The starting design is a 69-residue minibinder, mostly helical, that has no well-defined resting place on its target, a pentapeptide repeat-containing protein from Actinomycetes.

Target sequence: MFDCFGAGQRITQENPGADLSTMRQLHELMWLLTEALKIDSAQAVHPKLRAALAEIDHLAGGTPASKDAEEQRRKVNPLLQKASHLARAGTARTDHRGANLIGRKMRGADLRGASFRGALLIGADLREADLRRADFTGADLRGTDLRGANLADALFLTRSQLRAAVTSP

Starting binder: MKLTKENYELLKKFFKEYSFTVEDVNDLDDNEAYYMMKEAGLFNDIEKEEFKEMFKEFKKLFKEEEEKQ

Co-folded model of the target and the binder:
């Protein structure tokens, strides 16, 4: 589940006939696609990312059903995963997707390009870890200790995820 | 599980539609591929270890087929 808070809030004022949950899901996908378009190493998928963004923008301008959001998610997810794969080239691409890492002690770990897609990182100790280009899509970062971590070019890391984590003394 | 012709063609169609090269496919971790398929709504009724066995064979055959072109 991807919870991107930046895109969904304005839709409720402009399209009152649409289901709020559906509109939030569509705008979450739009945010993810926009973020993926910022990944220069994934230029090979940029035309498909732009096409997907345009299709979702069109749907959001109407009265989409919940089936529309789910269908778009299924079409978009492989594009986001390819963009992530390309962005993480040259790293170990350590696979922690969906992993239960609750409370895991990983201080100072080399996790460059790791995938934490959908991982549970609740209370994990990632102090001083190298998380450059790690993929945080849908990761649960509540109470995750990120003090001193290197998050340069982290993928799909939201402000909400960071607020849930420990990032300062 | 055994790689059927039907499943081979389904996987081939998927990866070609999303512009994965042979190199991209062979660089995919089998666990990553499993979740990629499930998130796309494919192979939802297949257990992870069964998929991974089938996918290892898919990678070999797909590479061989594409290198003949």

All structures and outcomes here are computed predictions, plausible but untested by experiment. Every swap is made in the binder, starting from the incumbent, the best design so far.

## Trial 1

With tyrosine 18 to glutamate in helix 1 and glycine 41 to proline in a loop, predicted binding comes out weaker than for the starting design. Neither version settles on the target, so contacts offer no explanation. The starting design stays.

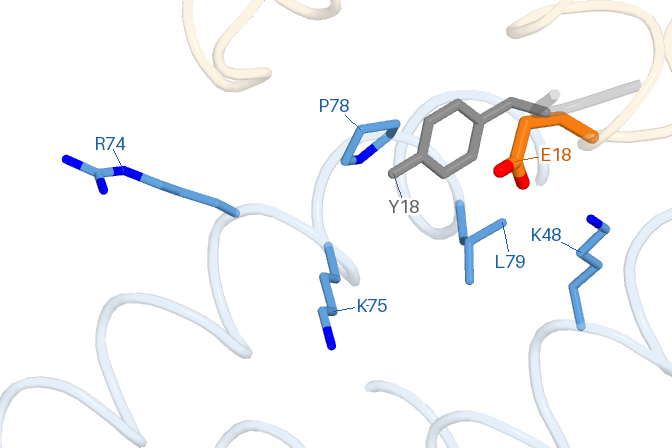
Glu18 near the target's Pro78 and Leu79, with the old side chain gray, the new one orange and target residues blue. The close-ups each come from a single predicted structure, whose polar contacts are dashed; only those that persist from model to model count as bonds in the text.

## Trial 2

Aspartate 24 to arginine in helix 2 joins three swaps in helix 3: asparagine 31 to histidine, glutamate 39 to serine and alanine 40 to threonine. Predicted target engagement is reduced. The placement remains too uncertain to say why, and all four are dropped.

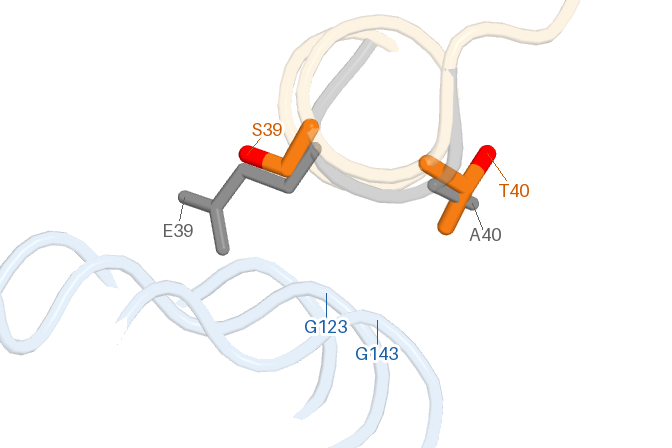
Ser39 and Thr40 with the target's Gly123 and Gly143, the old binder laid onto the new pose.

## Trial 3

Binding-wise, tyrosine 35 to arginine in helix 3 is predicted to change little. The added positive charge does not give the binder a definite seat, and tyrosine stays.

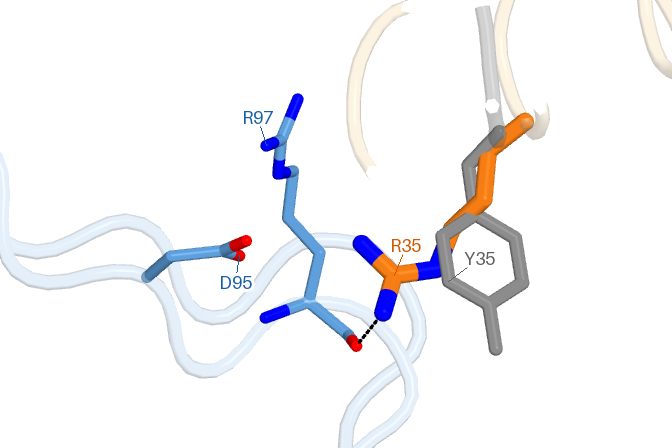
Arg35 with the target's Asp95 and Arg97.

## Trial 4

In the variant with serine 19 to valine and phenylalanine 20 to tryptophan, both in a loop, the modelled bond with the target is stronger. A defined pose appears. Val19 rests against the target's Val45 and Lys48, and its backbone hydrogen-bonds to the target's Lys82. Trp20 lies against the target's Lys82 and His85.

The extra nonpolar surface plausibly anchors the loop, since lysine's hydrocarbon stem and histidine's ring both make good packing partners. The swaps' separate contributions are unknown, and both enter the incumbent.

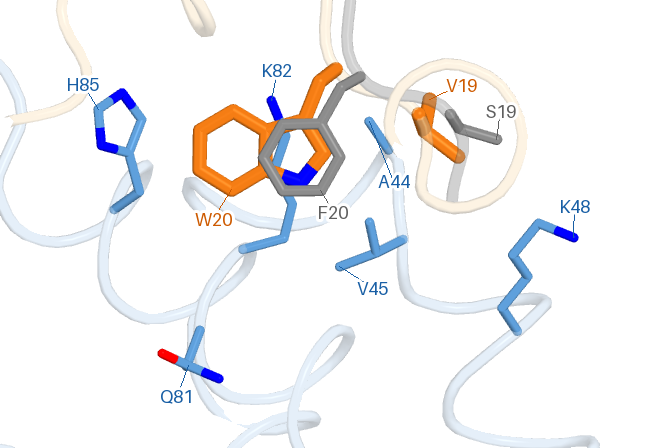
Val19 and Trp20 among the target's Val45, Lys48, Lys82 and His85.

## Trial 5

With aspartate 29 to serine, in the loop before helix 3, predicted binding comes out stronger. The aspartate sat close to the target's Asp95, negative charge beside negative charge. Serine touches and hydrogen-bonds to that same residue, probably turning repulsion into attraction. The binder's Asp24 also gains a backbone hydrogen bond with the target's His85. Ser29 is kept.

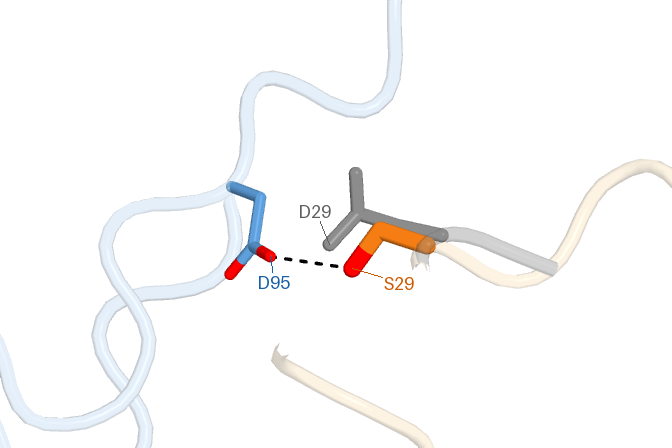
Ser29 beside the target's Asp95.

## Trial 6

Glutamate 32 to valine, in helix 3, sharply reduces predicted engagement. Glu32 also lies near the target's Asp95, but it forms a salt bridge with the target's Arg88. Valine cannot, and the pose becomes uncertain. The bridge seems to outweigh the nearby repulsion, and Glu32 stays.

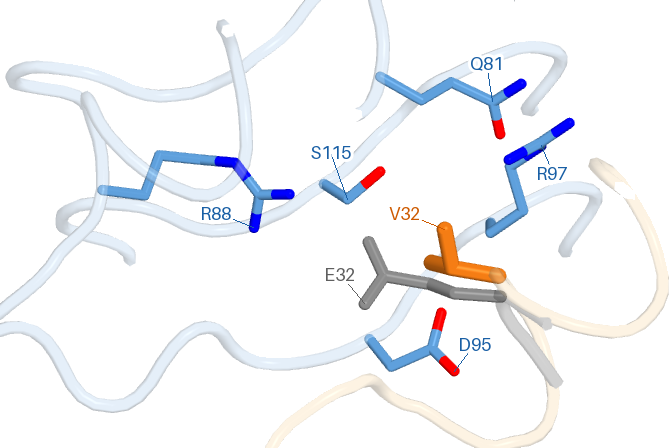
Val32 laid onto the earlier pose, near the target's Arg88 and Asp95.

## Trial 7

Binding-wise, tyrosine 18 to histidine with glutamate 65 to aspartate is predicted to be about even with the incumbent. Either ring at 18 leans on the target's Pro78 and Leu79, while position 65, in helix 4, makes no lasting contact. Trp20 gains contact with the target's Gln81, without evident benefit. Neither swap is kept.

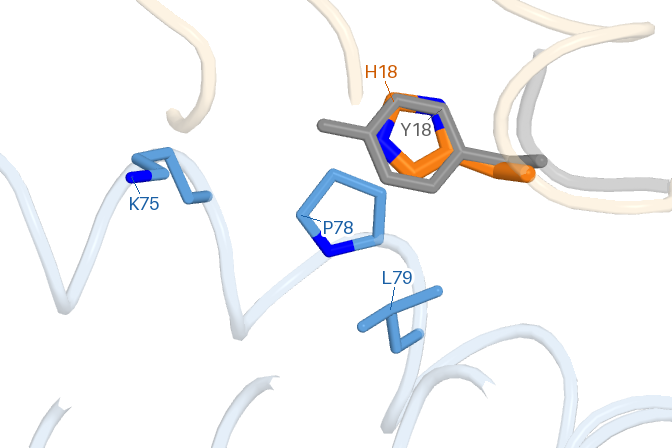
His18 with the target's Pro78 and Leu79.

## Trial 8

With aspartate 24 to asparagine and glutamate 39 to proline, the modelled bond is far weaker, and the pose is lost. Asp24 formed a salt bridge with the target's Lys82, and Glu39 with the target's Arg97 and Arg117. Both charges go, and proline may also distort helix 3. Either swap could be responsible, and both are dropped.

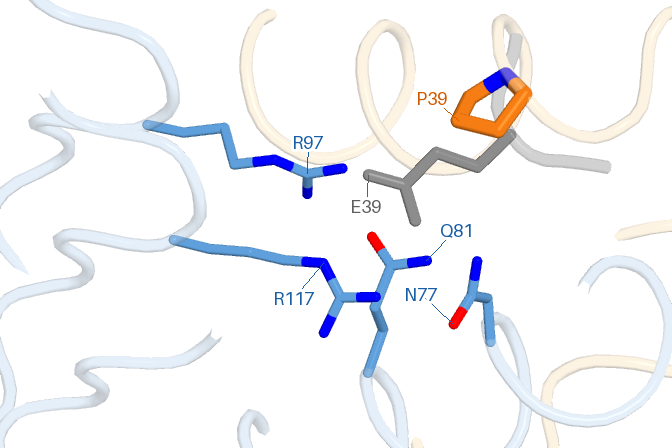
Pro39 laid onto the earlier pose, near the target's Arg97 and Arg117.

## Trial 9

With glutamate 39 to glutamine and alanine 40 to tryptophan, predicted binding comes out far weaker. Gln39 hydrogen-bonds to the target's Gln81 and Arg97 but forms no salt bridges. Trp40 presses against the target's Arg74 and Pro78, which alanine only grazed. Lost charge or excess bulk may outweigh that added contact. The incumbent stands.

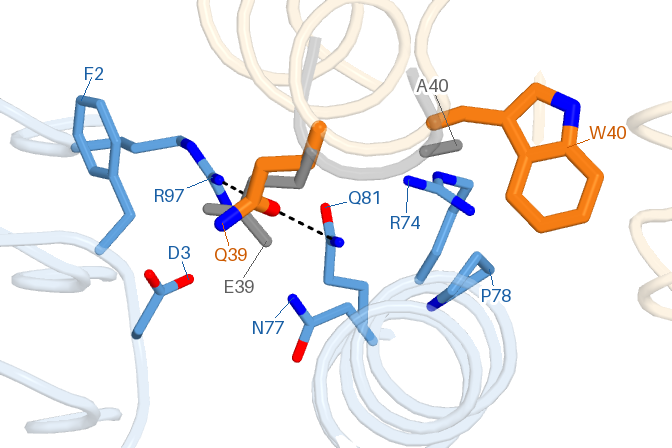
Gln39 and Trp40 with the target's Arg74, Pro78, Gln81 and Arg97.

## Trial 10

This trial combines tyrosine 18 to histidine, methionine 36 to glutamate, glycine 41 to lysine and lysine 68 to serine. Predicted engagement improves. Glu36, in helix 3, keeps methionine's contact with the target's Gln81 and adds a salt bridge to the target's Arg97. Glu32 gains a hydrogen bond to the target's Gln81, while Glu39 loses its bonds to that residue and the target's Asn77.

His18 retains tyrosine's partners, Lys41 brings positive charge near the target's Arg74, and Ser68, in helix 4, has no steady partner. The new bridge is a plausible cause, though it is not isolated. All four swaps carry forward.

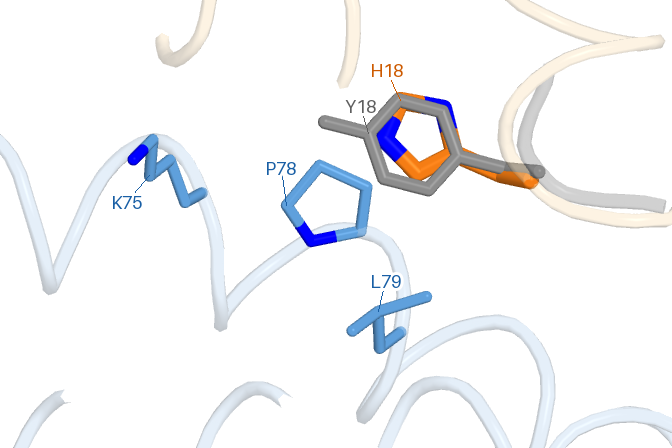
His18 beside the target's Lys75, Pro78 and Leu79.

## Trial 11

Binding-wise, leucine 28 to phenylalanine with glutamate 32 to leucine is predicted to be severely impaired, and no clear pose survives. Leu28, in a loop, only brushed the target. Glu32 held the target's Arg88 by a salt bridge and the target's Gln81 and Ser115 by hydrogen bonds. Losing these could suffice, as trial 6 suggests, though Phe28 may contribute. Both swaps are dropped.

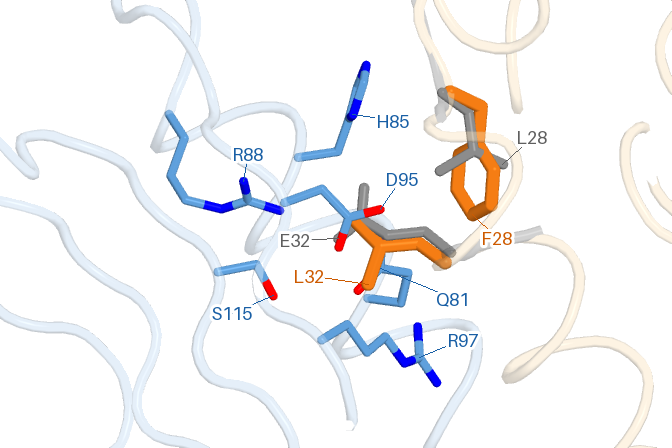
Phe28 and Leu32 laid onto the earlier pose, near the target's His85 and Arg88.

## Trial 12

In the variant with asparagine 26 to glutamine, lysine 41 to arginine and glutamate 50 to lysine, the modelled bond is stronger. Arg41 forms a salt bridge with the target's Glu70 and lies against the target's Arg74 despite their like charges, as flat guanidinium groups can. Positions 26 and 50, in helices 2 and 4, make no steady contact, so Arg41 is the likeliest contributor. Trp20 loses touch with the target's Gln81. All three swaps are kept.

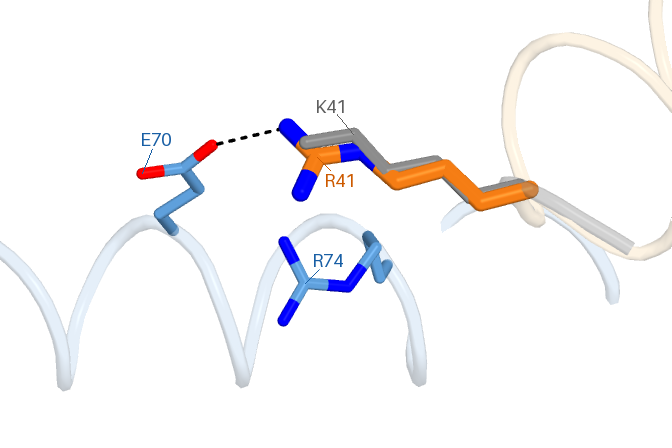
Arg41 with the target's Glu70 and Arg74.

## Trial 13

With aspartate 24 to tyrosine, asparagine 31 to lysine and arginine 41 to histidine, predicted binding comes out far weaker. The pose dissolves, taking with it the salt bridges to the target's Lys82 and Glu70, and Asn31's hydrogen bonds to the target's Asp95 and Arg97 backbone. With three polar contacts altered together, no single cause emerges. The incumbent stands.

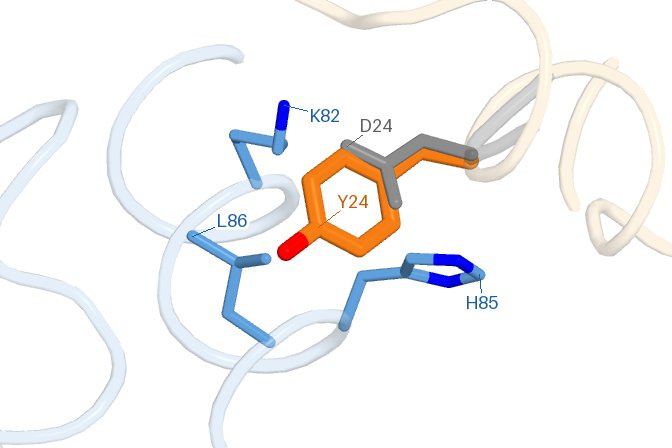
Tyr24 laid onto the earlier pose, near the target's Lys82, His85 and Leu86.

## Trial 14

Aspartate 27 to asparagine, in helix 2, with asparagine 31 to glutamine greatly reduces predicted engagement and leaves the placement uncertain. The first removes the charge that paired with the target's Arg93. The second lengthens the side chain, perhaps misaligning its hydrogen bonds. Neither conservative-looking swap is kept.

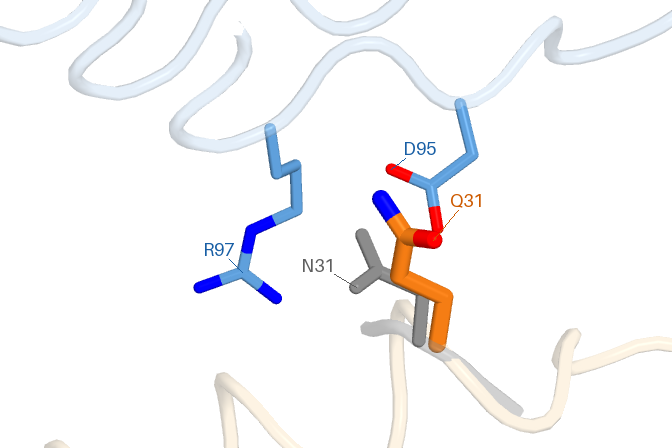
Gln31 with the target's Asp95 and Arg97.

## Trial 15

Binding-wise, tyrosine 35 to phenylalanine is predicted to be about unchanged. Both rings cover the target's Arg97 and Gly98, suggesting that the hydroxyl adds little. The incumbent keeps tyrosine.

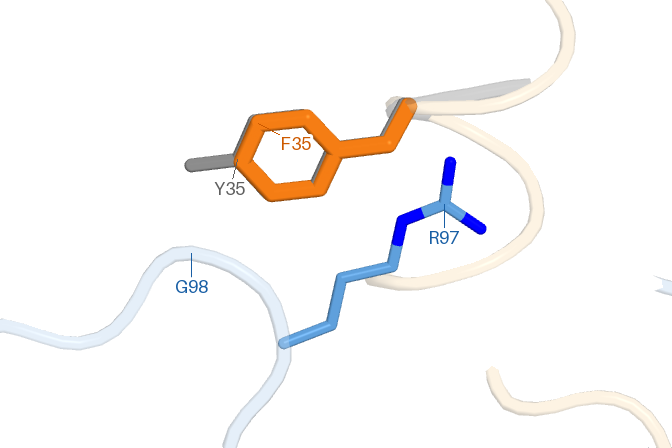
Phe35 against the target's Arg97 and Gly98.

## Trial 16

With tryptophan 20 to phenylalanine, glutamate 32 to aspartate and tyrosine 35 to aspartate, the modelled bond is far weaker, with no reliable pose. Position 20 offers a smaller ring, Asp32 may fall short of the target's Arg88, and Asp35 trades a ring for more negative charge near the target's Asp95. Any of these could matter, and all are dropped.

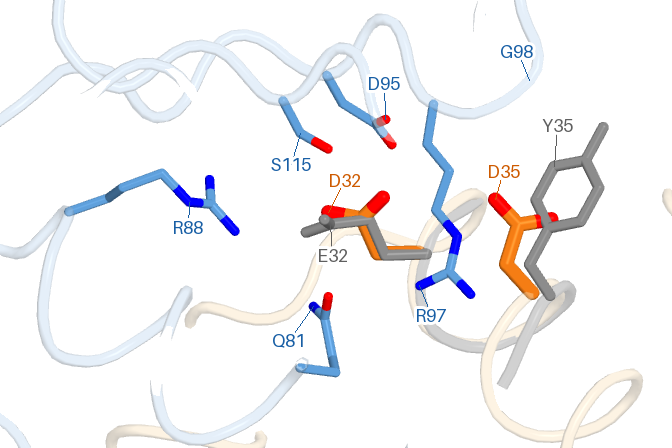
Asp32 and Asp35 laid onto the earlier pose, near the target's Arg88, Asp95 and Arg97.

## Trial 17

With tyrosine 35 to lysine, predicted binding comes out weaker. Lysine gains a salt bridge with the target's Asp95 and a hydrogen bond to the target's Arg97 backbone, and Glu39 recovers several polar contacts. However, position 35 no longer covers the target's Gly98, Val19 leaves the target's Val45, and Asp24 leaves the target's His85. In this pose, the new bonds apparently come at the cost of fit elsewhere. Tyr35 stays.

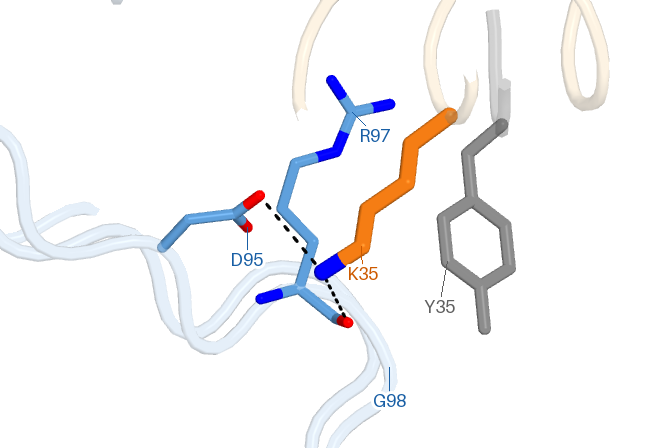
Lys35 with the target's Asp95, Arg97 and Gly98.

## Trial 18

This trial combines phenylalanine 14 to leucine, leucine 28 to tyrosine, glutamate 39 to aspartate and arginine 41 to isoleucine. Predicted engagement falls steeply, and the pose is lost. Phe14, in helix 1, had rested on the target's Pro78. Asp39 may be too short for the target's Arg97, Ile41 cannot pair with the target's Glu70, and Tyr28 adds bulk where leucine hardly made contact. The effects cannot be separated, and none of the swaps is kept.

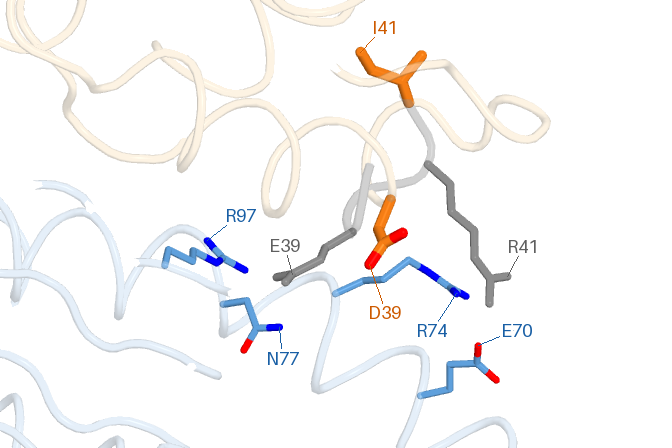
Asp39 and Ile41 with the target's Glu70, Arg74 and Arg97.

## What the target wants

The best design is the incumbent from trial 12, with a well-defined modelled interface and far stronger predicted binding than the start. It carries His18, Val19, Trp20, Gln26, Ser29, Glu36, Arg41, Lys50 and Ser68 as changes.

Final binder: MKLTKENYELLKKFFKEHVWTVEDVQDLSDNEAYYEMKEARLFNDIEKEKFKEMFKEFKKLFKEEEESQ

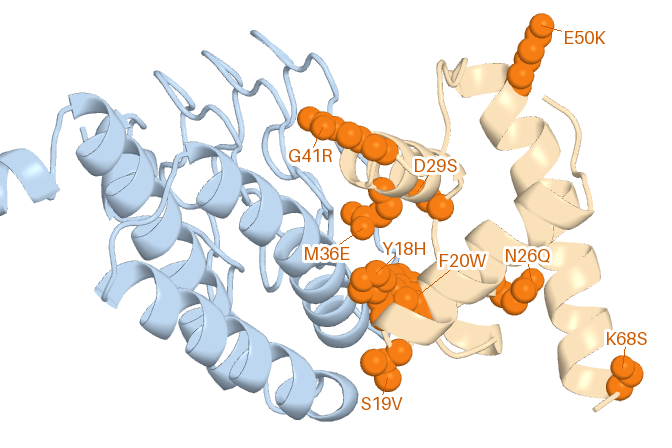
The final complex, with the target pale blue, the binder pale orange and changed side chains as orange spheres.

The predictions favor nonpolar and ring-shaped side chains against the target's helices: the binder's Phe14 and either histidine or tyrosine at 18 over the target's Pro78, then Val19 and Trp20 along the target's Val45, Lys82 and His85. At binder position 35, tyrosine or phenylalanine suits the target's Arg97 and Gly98.

They also favor matched charges. The binder's Asp24, Asp27 and Glu32 meet the target's Lys82, Arg93 and Arg88 respectively, while Glu36 and Glu39 share the target's Arg97. The binder's Arg41 reaches the target's Glu70. Beside the target's Asp95, small neutral hydrogen-bond donors are preferred, as with Ser29 and Asn31.

The clearest things to avoid in the binder, each seen in a single swap, are aspartate at 29, valine at 32 and lysine at 35. Neutralizing or shortening the bridging acids, or replacing Asn31, also looks risky, although that evidence comes largely from combined swaps.